Substitutions in a minibinder against a winged helix-turn-helix protein

The target is a winged helix-turn-helix domain-containing protein from Bacillota.

Target sequence: MRTIQDILKIDDHYQLDINRQLLLKNGFSIGLSRIECRILYYLALHLGRPVPSEQIVAYVWGDESYISKQSLYVYINRVRKHLEDDPKHPKHLLTIHGFGYILALHGTAEGS

Starting binder sequence: MTEEQKEMVEAIENAFYISIYNLEEKVYKKYKKEGGGLSEKEYKLFFKFLKEIKATFHDKMEELEKKLDELN

Backbone model:
Amino acid sequence: MRTIQDILKIDDHYQLDINRQLLLKNGFSIGLSRIECRILYYLALHLGRPVPSEQIVAYVWGDESYISKQSLYVYINRVRKHLEDDPKHPKHLLTIHGFGYILALHGTAEGS
Amino acid sequence: MTEEQKEMVEAIENAFYISIYNLEEKVYKKYKKEGGGLSEKEYKLFFKFLKEIKATFHDKMEELEKKLDELN
């Protein structure tokens, strides 16, 4: 099935083409792996709100997955490489220690 | 880079970030421990150190990848 509605518009500068696994960042296309795309998509659905690590794992790998939080962190850093202007100092995809992650695209995320 | 080189780079990155996650979680848990553990000042110092280690690792991995490309 082909639909033009498979593109998630996060804001004016960031869009996610789920079917093509492309991050559209300020008009540039960046290829994502399947897992990277699913993580970013789910966080974008919750834009600006913290998401528990367990919830991300369940969405991306399924409810019966035993994917560890350590493994999730590896993938988070891979997403940061594509998303962040400086992956060493992330400003959009932030860790909320002891809880999970938050995606913020218009400024500093709030640590809730 | 060749596929073999990419696999090794990925293996190094995976091992590193798994270890860093565990260390960051341990520092955080010791800070949250009621009745004692790390002070806020100590917590910030350990976290700053780990952030510096991650930044250094990133730069070294970029250097490694560049050198690997030069061999091809």

All structures and binding outcomes described here are computed predictions, not measurements.

Problem 1. Is N14D+I20M, in the binder's first helix, something I'd regret ordering?

Solution. No, it improves predicted binding, and both substitutions carry forward. Binder N14 hydrogen-bonds to target R78, whereas the similarly sized but negative D14 forms a salt bridge with it. M20, like I20, only grazes target Y73, and binder E24 gains a hydrogen bond to that tyrosine. The charge pair is a plausible cause, though neither substitution is tested alone.

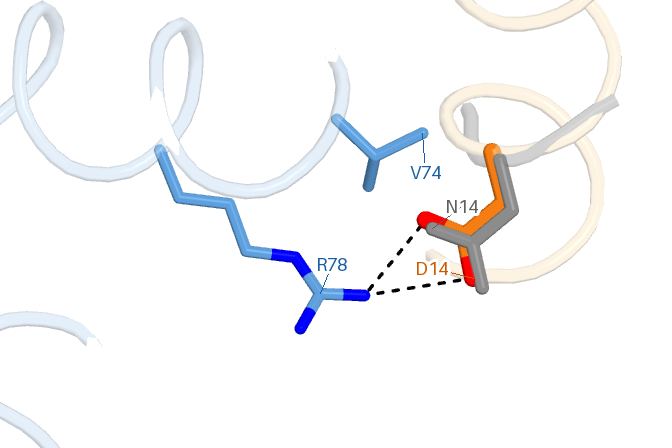
N14D beside target V74 and R78, with the old side chain gray, the new one orange and target residues blue. Dashes in these pictures mark polar contacts in a single prediction; the discussion ignores those that don't recur across predictions.

Problem 2. Is the H58M variant, altered in the second helix, predicted to bind the target more strongly?

Solution. Yes, it appears to, and M58 joins the best design so far. Binder H58 rests against K88 in a target loop, while methionine reaches both K88 and P87. Its flexible, nonpolar chain probably fits the proline ring and the lysine's carbon stem better.

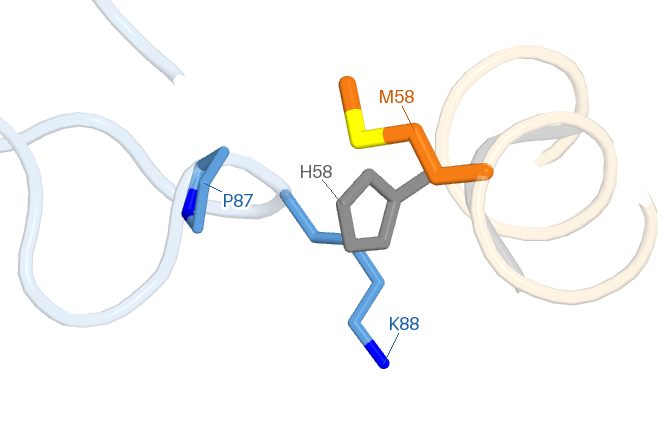
H58M with target P87 and K88.

Problem 3. Does the Y21H+E25D variant hold on to the target more tightly?

Solution. Seemingly not; its predicted grip loosens greatly. In the binder's first helix, H21 keeps the tyrosine's contacts with target K69, Q70 and Y73, but offers a smaller ring. Binder E25 hydrogen-bonds to the backbone of target G98, whereas D25, one carbon shorter, makes no lasting contact. Either change could be responsible.

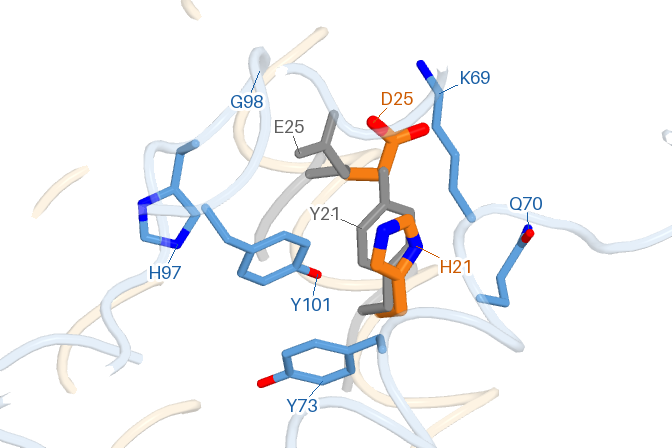
Y21H+E25D with target K69, Q70, Y73, H97, G98 and Y101.

Problem 4. Give me a call on Y21W+E25Q: keep, cut, or indifferent?

Solution. Cut; predicted binding worsens sharply. The variant cannot be placed reliably on the target, so its contacts are unknown. Tryptophan may be too bulky where Y21 meets the target helix, or neutral glutamine may be a poorer partner for the backbone of target G98.

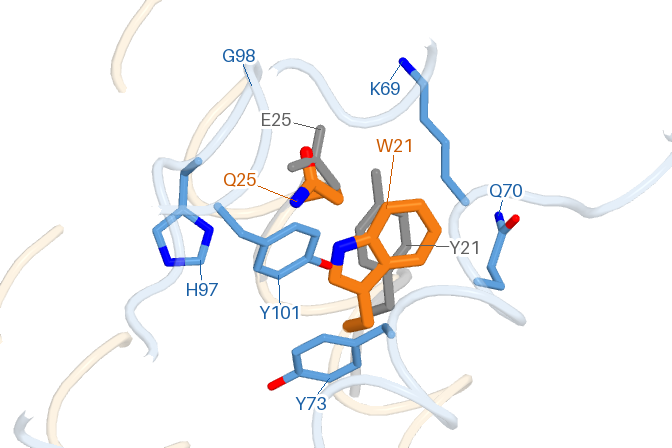
Y21W+E25Q overlaid on the earlier design's pose, near target K69, Q70, Y73 and G98.

Problem 5. Relative to the best design so far, would E25G be expected to raise or lower binding?

Solution. Lower it, most likely, and by a lot. Glycine has no side chain to reach target G98, so that hydrogen bond disappears. It may also destabilize the binder's first helix. This step shows that position 25 matters even with Y21 intact.

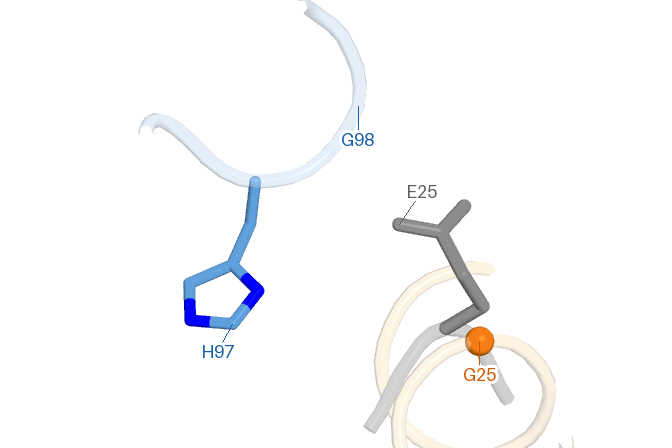
E25G with target H97 and G98.

Problem 6. Would the E10A+E65L variant be a stronger or a weaker candidate for binding the target?

Solution. Much weaker, the prediction suggests, with no dependable bound arrangement. In the binder's first helix, E10 lies against target R78 and forms a salt bridge that alanine cannot make. Binder E65, in the second helix, has no persistent target partner. That makes E10A the likelier cause, although the pair does not prove it.

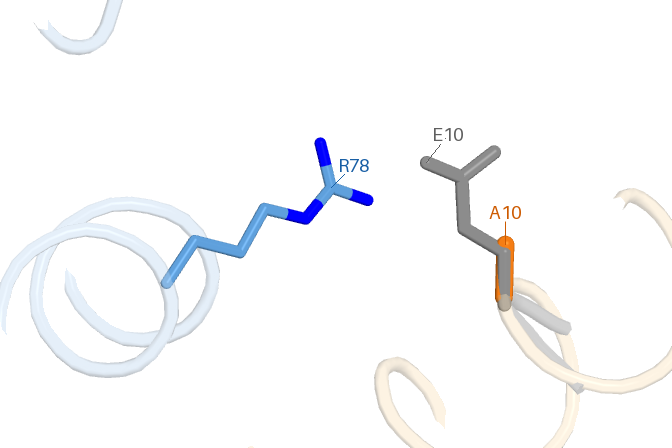
E10A overlaid on the earlier design's pose, beside target R78.

Problem 7. Would I regret ordering E13I+F47Y, binding-wise?

Solution. Probably; predicted binding gets far worse. Nonpolar I13 gives up the salt bridge from the binder's first helix to target K81. In the second helix, Y47 lies against target H97 as F47 does, and binder Y43 gains a hydrogen bond to that histidine. However, binder Y17, E25 and M58 lose their contacts with target V74, G98 and P87, respectively, suggesting a shift across the interface.

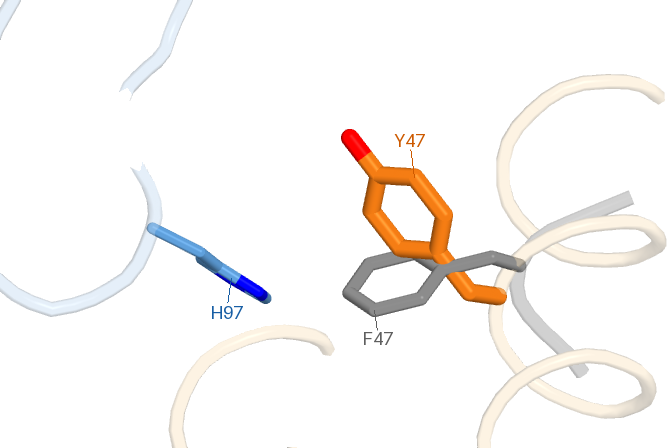
F47Y with target H97.

Problem 8. Is the D14K+K54Q variant predicted to bind the target more strongly?

Solution. No, it appears to bind far more weakly, and its placement is uncertain. Binder D14 touches target V74 and pairs with R78, so a lysine here would probably face a repelling positive charge. K54Q also alters the second-helix residue that hydrogen-bonds to target Y73, which may add to the loss.

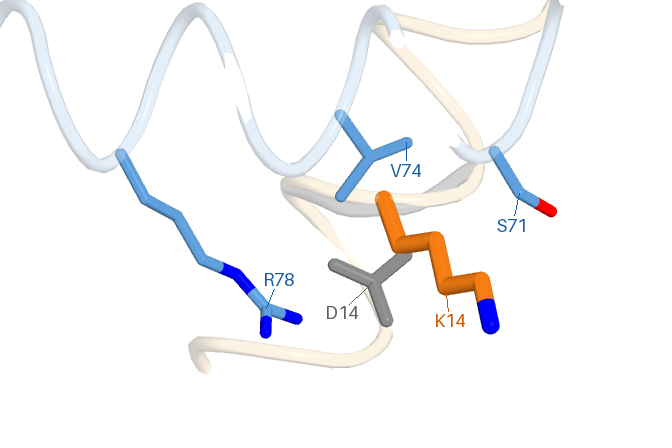
D14K overlaid on the earlier design's pose, with target S71, V74 and R78.

Problem 9. Does the D14Y+D59Q variant grip the target more tightly?

Solution. Seemingly not; its modelled hold is much looser, and no clear bound structure emerges. Both substitutions remove an acid from a salt bridge: binder D14 pairs with target R78, and D59, in the second helix, with target K88. Neutral replacements probably suit these basic partners less well, though their separate costs are unknown.

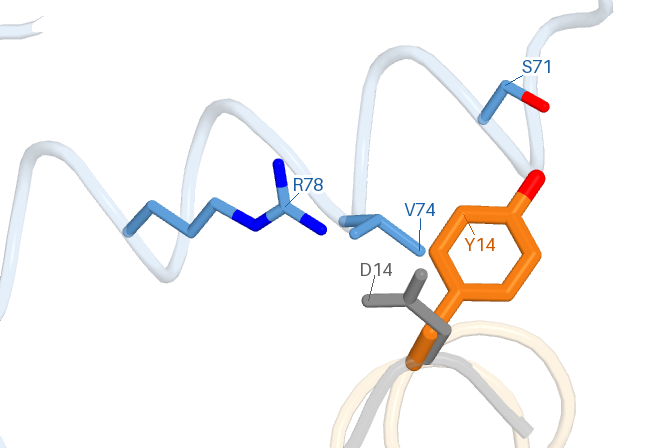
D14Y overlaid on the earlier design's pose, with target S71, V74 and R78.

Problem 10. What is the call on E13L: keep, cut, or indifferent?

Solution. Cut; computed binding falls steeply. Leucine loses the salt bridge to target K81, and binder E25 loses its bond to target G98. Binder E65 now pairs with K81 and binder D59 settles against target K88, but these gains do not compensate. Together with step 7, this suggests that position 13 needs its charge more than added nonpolar surface.

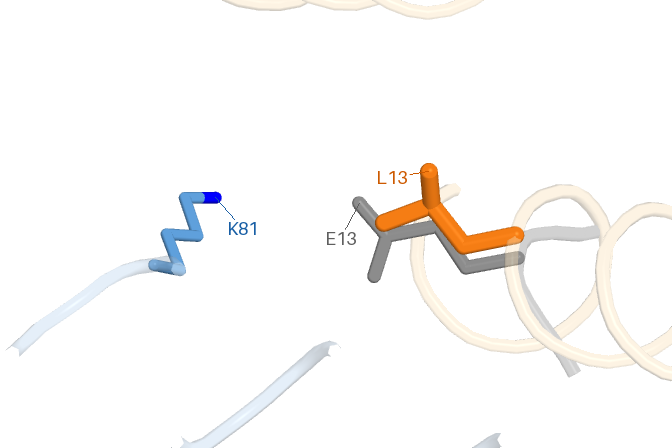
E13L with target K81.

Problem 11. Would M58Y be expected to raise or lower binding relative to the best design so far?

Solution. Most likely lower it substantially. Binder M58 fits against target P87 and K88, while the tyrosine variant has no trustworthy placement. A large, rigid ring may adapt to this loop less readily than methionine does.

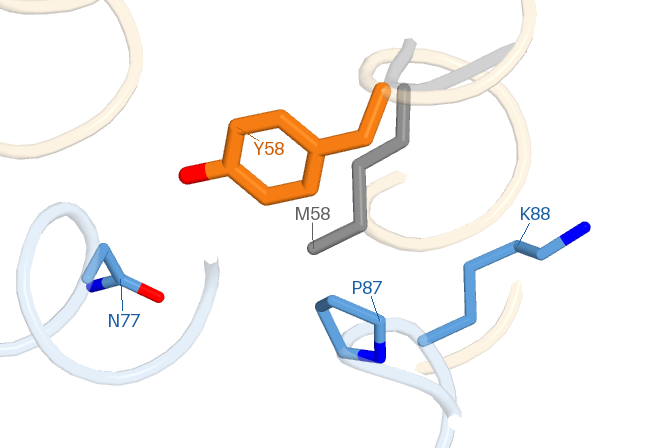
M58Y overlaid on the earlier design's pose, with target N77, P87 and K88.

Problem 12. Would Y17V make a stronger or a weaker candidate?

Solution. A far weaker one, by prediction. In the binder's first helix, V17 still touches target Y73, V74 and N77, as Y17 does, although neighboring binder D14 loses contact with V74. Valine probably covers less of the target helix, and its branched shape is less favorable in a helix of its own. Keeping the same partners need not mean keeping the same fit.

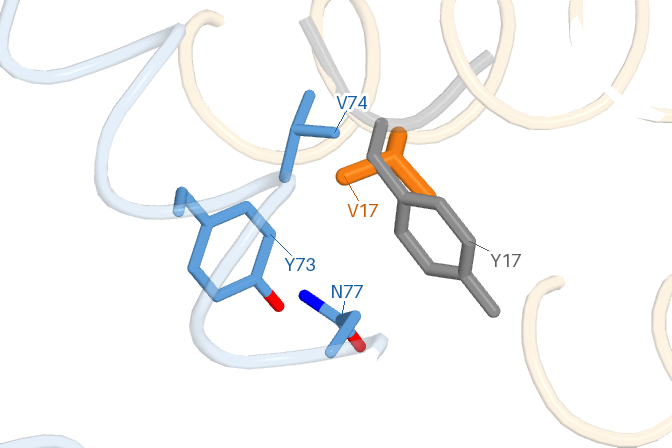
Y17V with target Y73, V74 and N77.

Problem 13. Is Y17F+I18N an order I'd regret?

Solution. Probably; expected binding drops heavily, and the new contacts cannot be read reliably. F17 retains the ring that meets target Y73, V74 and N77 but lacks the hydroxyl. N18 puts a polar amide where binder I18 leans on target Q70. Since they change together, this step cannot tell whether phenylalanine alone is tolerated.

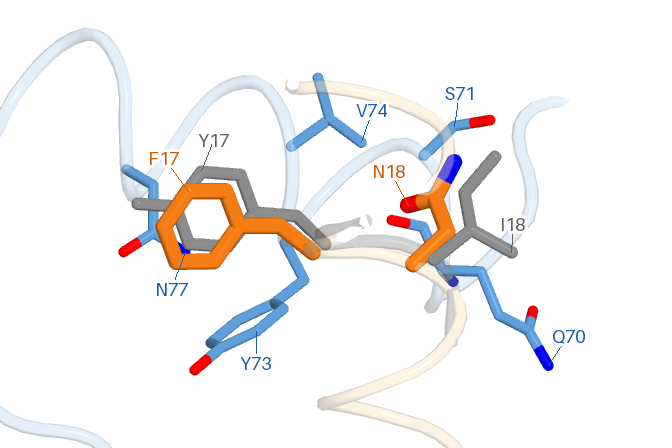
Y17F+I18N overlaid on the earlier design's pose, with target Q70, S71, Y73, V74 and N77.

Problem 14. Is stronger binding predicted for the Y17S+Y21S variant?

Solution. No, it is predicted to bind much more weakly, without a well-defined position on the target. These binder tyrosines sit one helical turn apart and together cover target K69, Q70, Y73, V74 and N77. Small, polar serines would presumably strip away much of that contact surface.

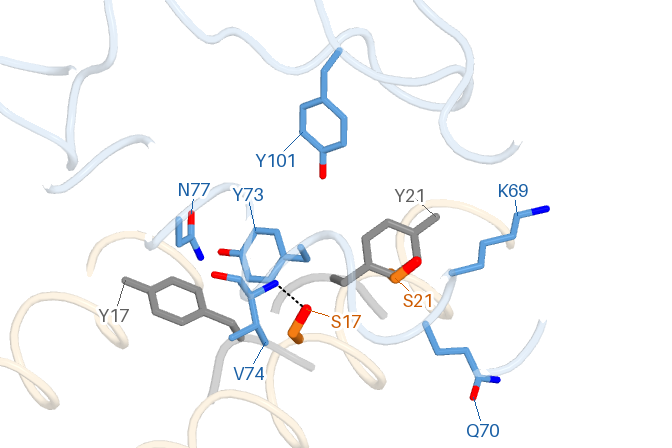
Y17S+Y21S with target K69, Q70, Y73, V74, N77 and Y101.

Problem 15. Does the E24Q variant hold the target more tightly?

Solution. Seemingly not; its predicted grip weakens greatly, leaving the bound arrangement unresolved. E24, in the binder's first helix, hydrogen-bonds to target Y73 and lies against H97. Glutamine is nearly the same size, so the loss points to the negative carboxylate, a stronger hydrogen-bond acceptor than an amide.

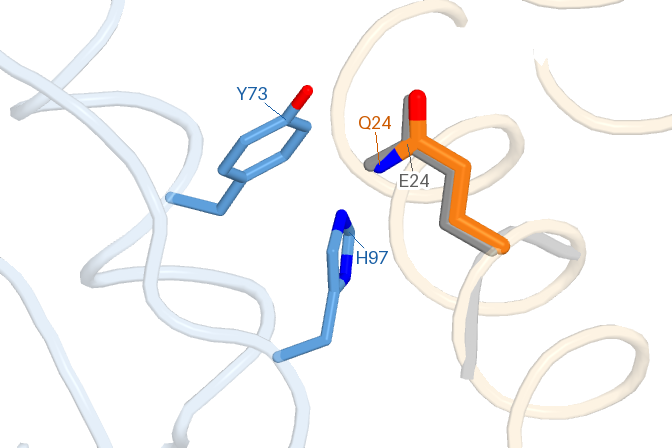
E24Q overlaid on the earlier design's pose, with target Y73 and H97.

Problem 16. Give me a call on F47M+K51D: keep, cut, or indifferent?

Solution. Keep; predicted binding improves, and both second-helix substitutions enter the best design so far. M47 touches target H97 just as F47 does, and neither K51 nor D51 has a stable target partner, so the contacts do not explain the gain. Methionine may fit more comfortably, or added negative charge may suit this basic site, but neither effect is isolated.

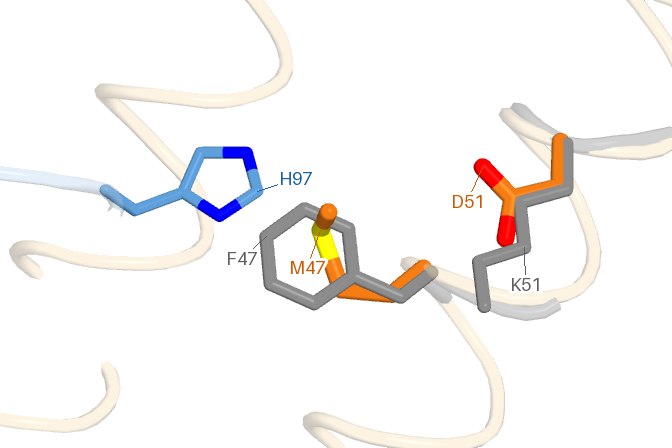
F47M+K51D with target H97.

Problem 17. Relative to the best design so far, should M58Y+D59E raise or lower binding?

Solution. It is expected to lower it greatly. Binder Y58 keeps methionine's contacts with target P87 and K88 and also reaches K81. Binder E59 touches K88 but lacks the salt bridge that D59 makes, perhaps because its extra length misplaces the charge. M58Y is already harmful alone in step 11, so the lost bridge need not be the main cause.

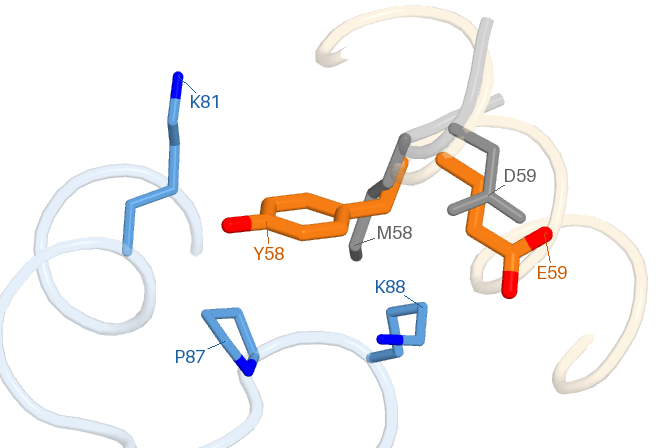
M58Y+D59E with target K81, P87 and K88.

Problem 18. Would the Y21T variant be a stronger or a weaker binding candidate?

Solution. Much weaker, as modelled, with no convincing placement on the target. Short, branched threonine probably cannot span target K69, Q70 and Y73 as binder Y21 does. With histidine, tryptophan and serine also appearing in poorer variants, tyrosine's particular size and shape seem to suit this spot.

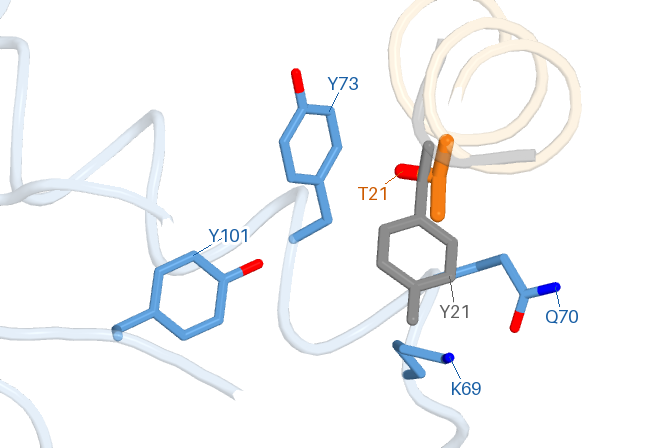
Y21T overlaid on the earlier design's pose, with target K69, Q70, Y73 and Y101.

Problem 19. Is E25K something I'd regret ordering, binding-wise?

Solution. Probably; predicted binding gets worse. K25 loses the hydrogen bond to the backbone of target G98 and finds no lasting replacement, while binder E24 loses a hydrogen bond to target H97. Lysine's charged tip cannot accept a hydrogen bond as glutamate can. The drop is milder than for E25G in an earlier design, possibly because lysine supports a helix better.

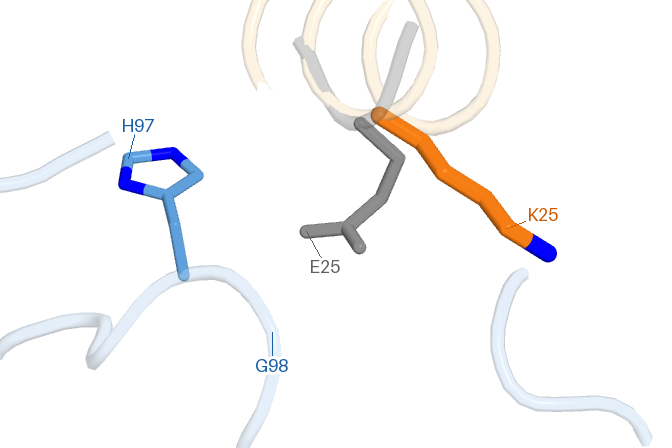
E25K with target H97 and G98.

The best design overall comes from step 16 and carries N14D+I20M+F47M+K51D+H58M. It is predicted to bind far better than the starting design, and its interface is modelled with confidence.

Final binder sequence: MTEEQKEMVEAIEDAFYISMYNLEEKVYKKYKKEGGGLSEKEYKLFMKFLDEIKATFMDKMEELEKKLDELN

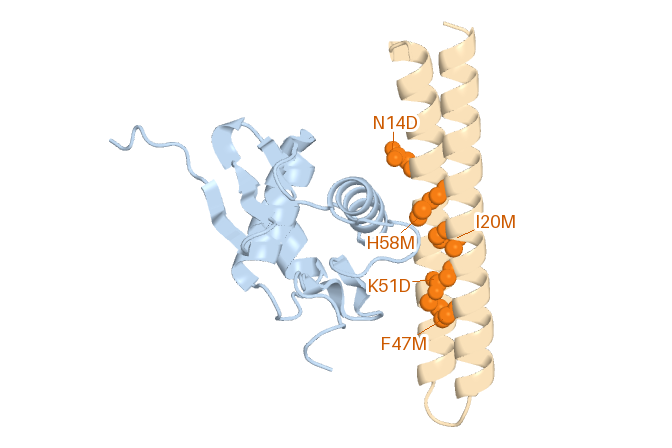
The whole final complex, with the target pale blue, the binder pale orange and side chains that differ from the start as orange spheres.

Against this target, the predictions favor an aromatic center flanked by well-placed acids. Binder Y17 and Y21 cover the target helix from K69 to N77, and replacing either with a small residue is costly. Binder I18 and N22 support them at target Q70. On one side, binder E10 and D14 pair with target R78, and E13 with target K81. On the other, binder E24 hydrogen-bonds to target Y73 and H97, and E25 to the backbone of target G98, with binder Y28 resting on the same loop. Among the acids, the evidence is clearest for E13, E24 and E25, each of which is changed alone.

On the binder's second helix, the predictions favor flexible methionine at 58 against target P87 and K88. The favored design retains D59 for its salt bridge to K88 and K54 for its hydrogen bond to target Y73. M47 with D51 is supported only as a pair, as is D14 with M20. The predictions argue against shrinking the central tyrosines, placing tyrosine at 58, or neutralizing or reversing the interface acids. Even exchanging aspartate and glutamate calls for care, since the variants that do so at 25 and 59 lose a polar contact despite keeping the charge.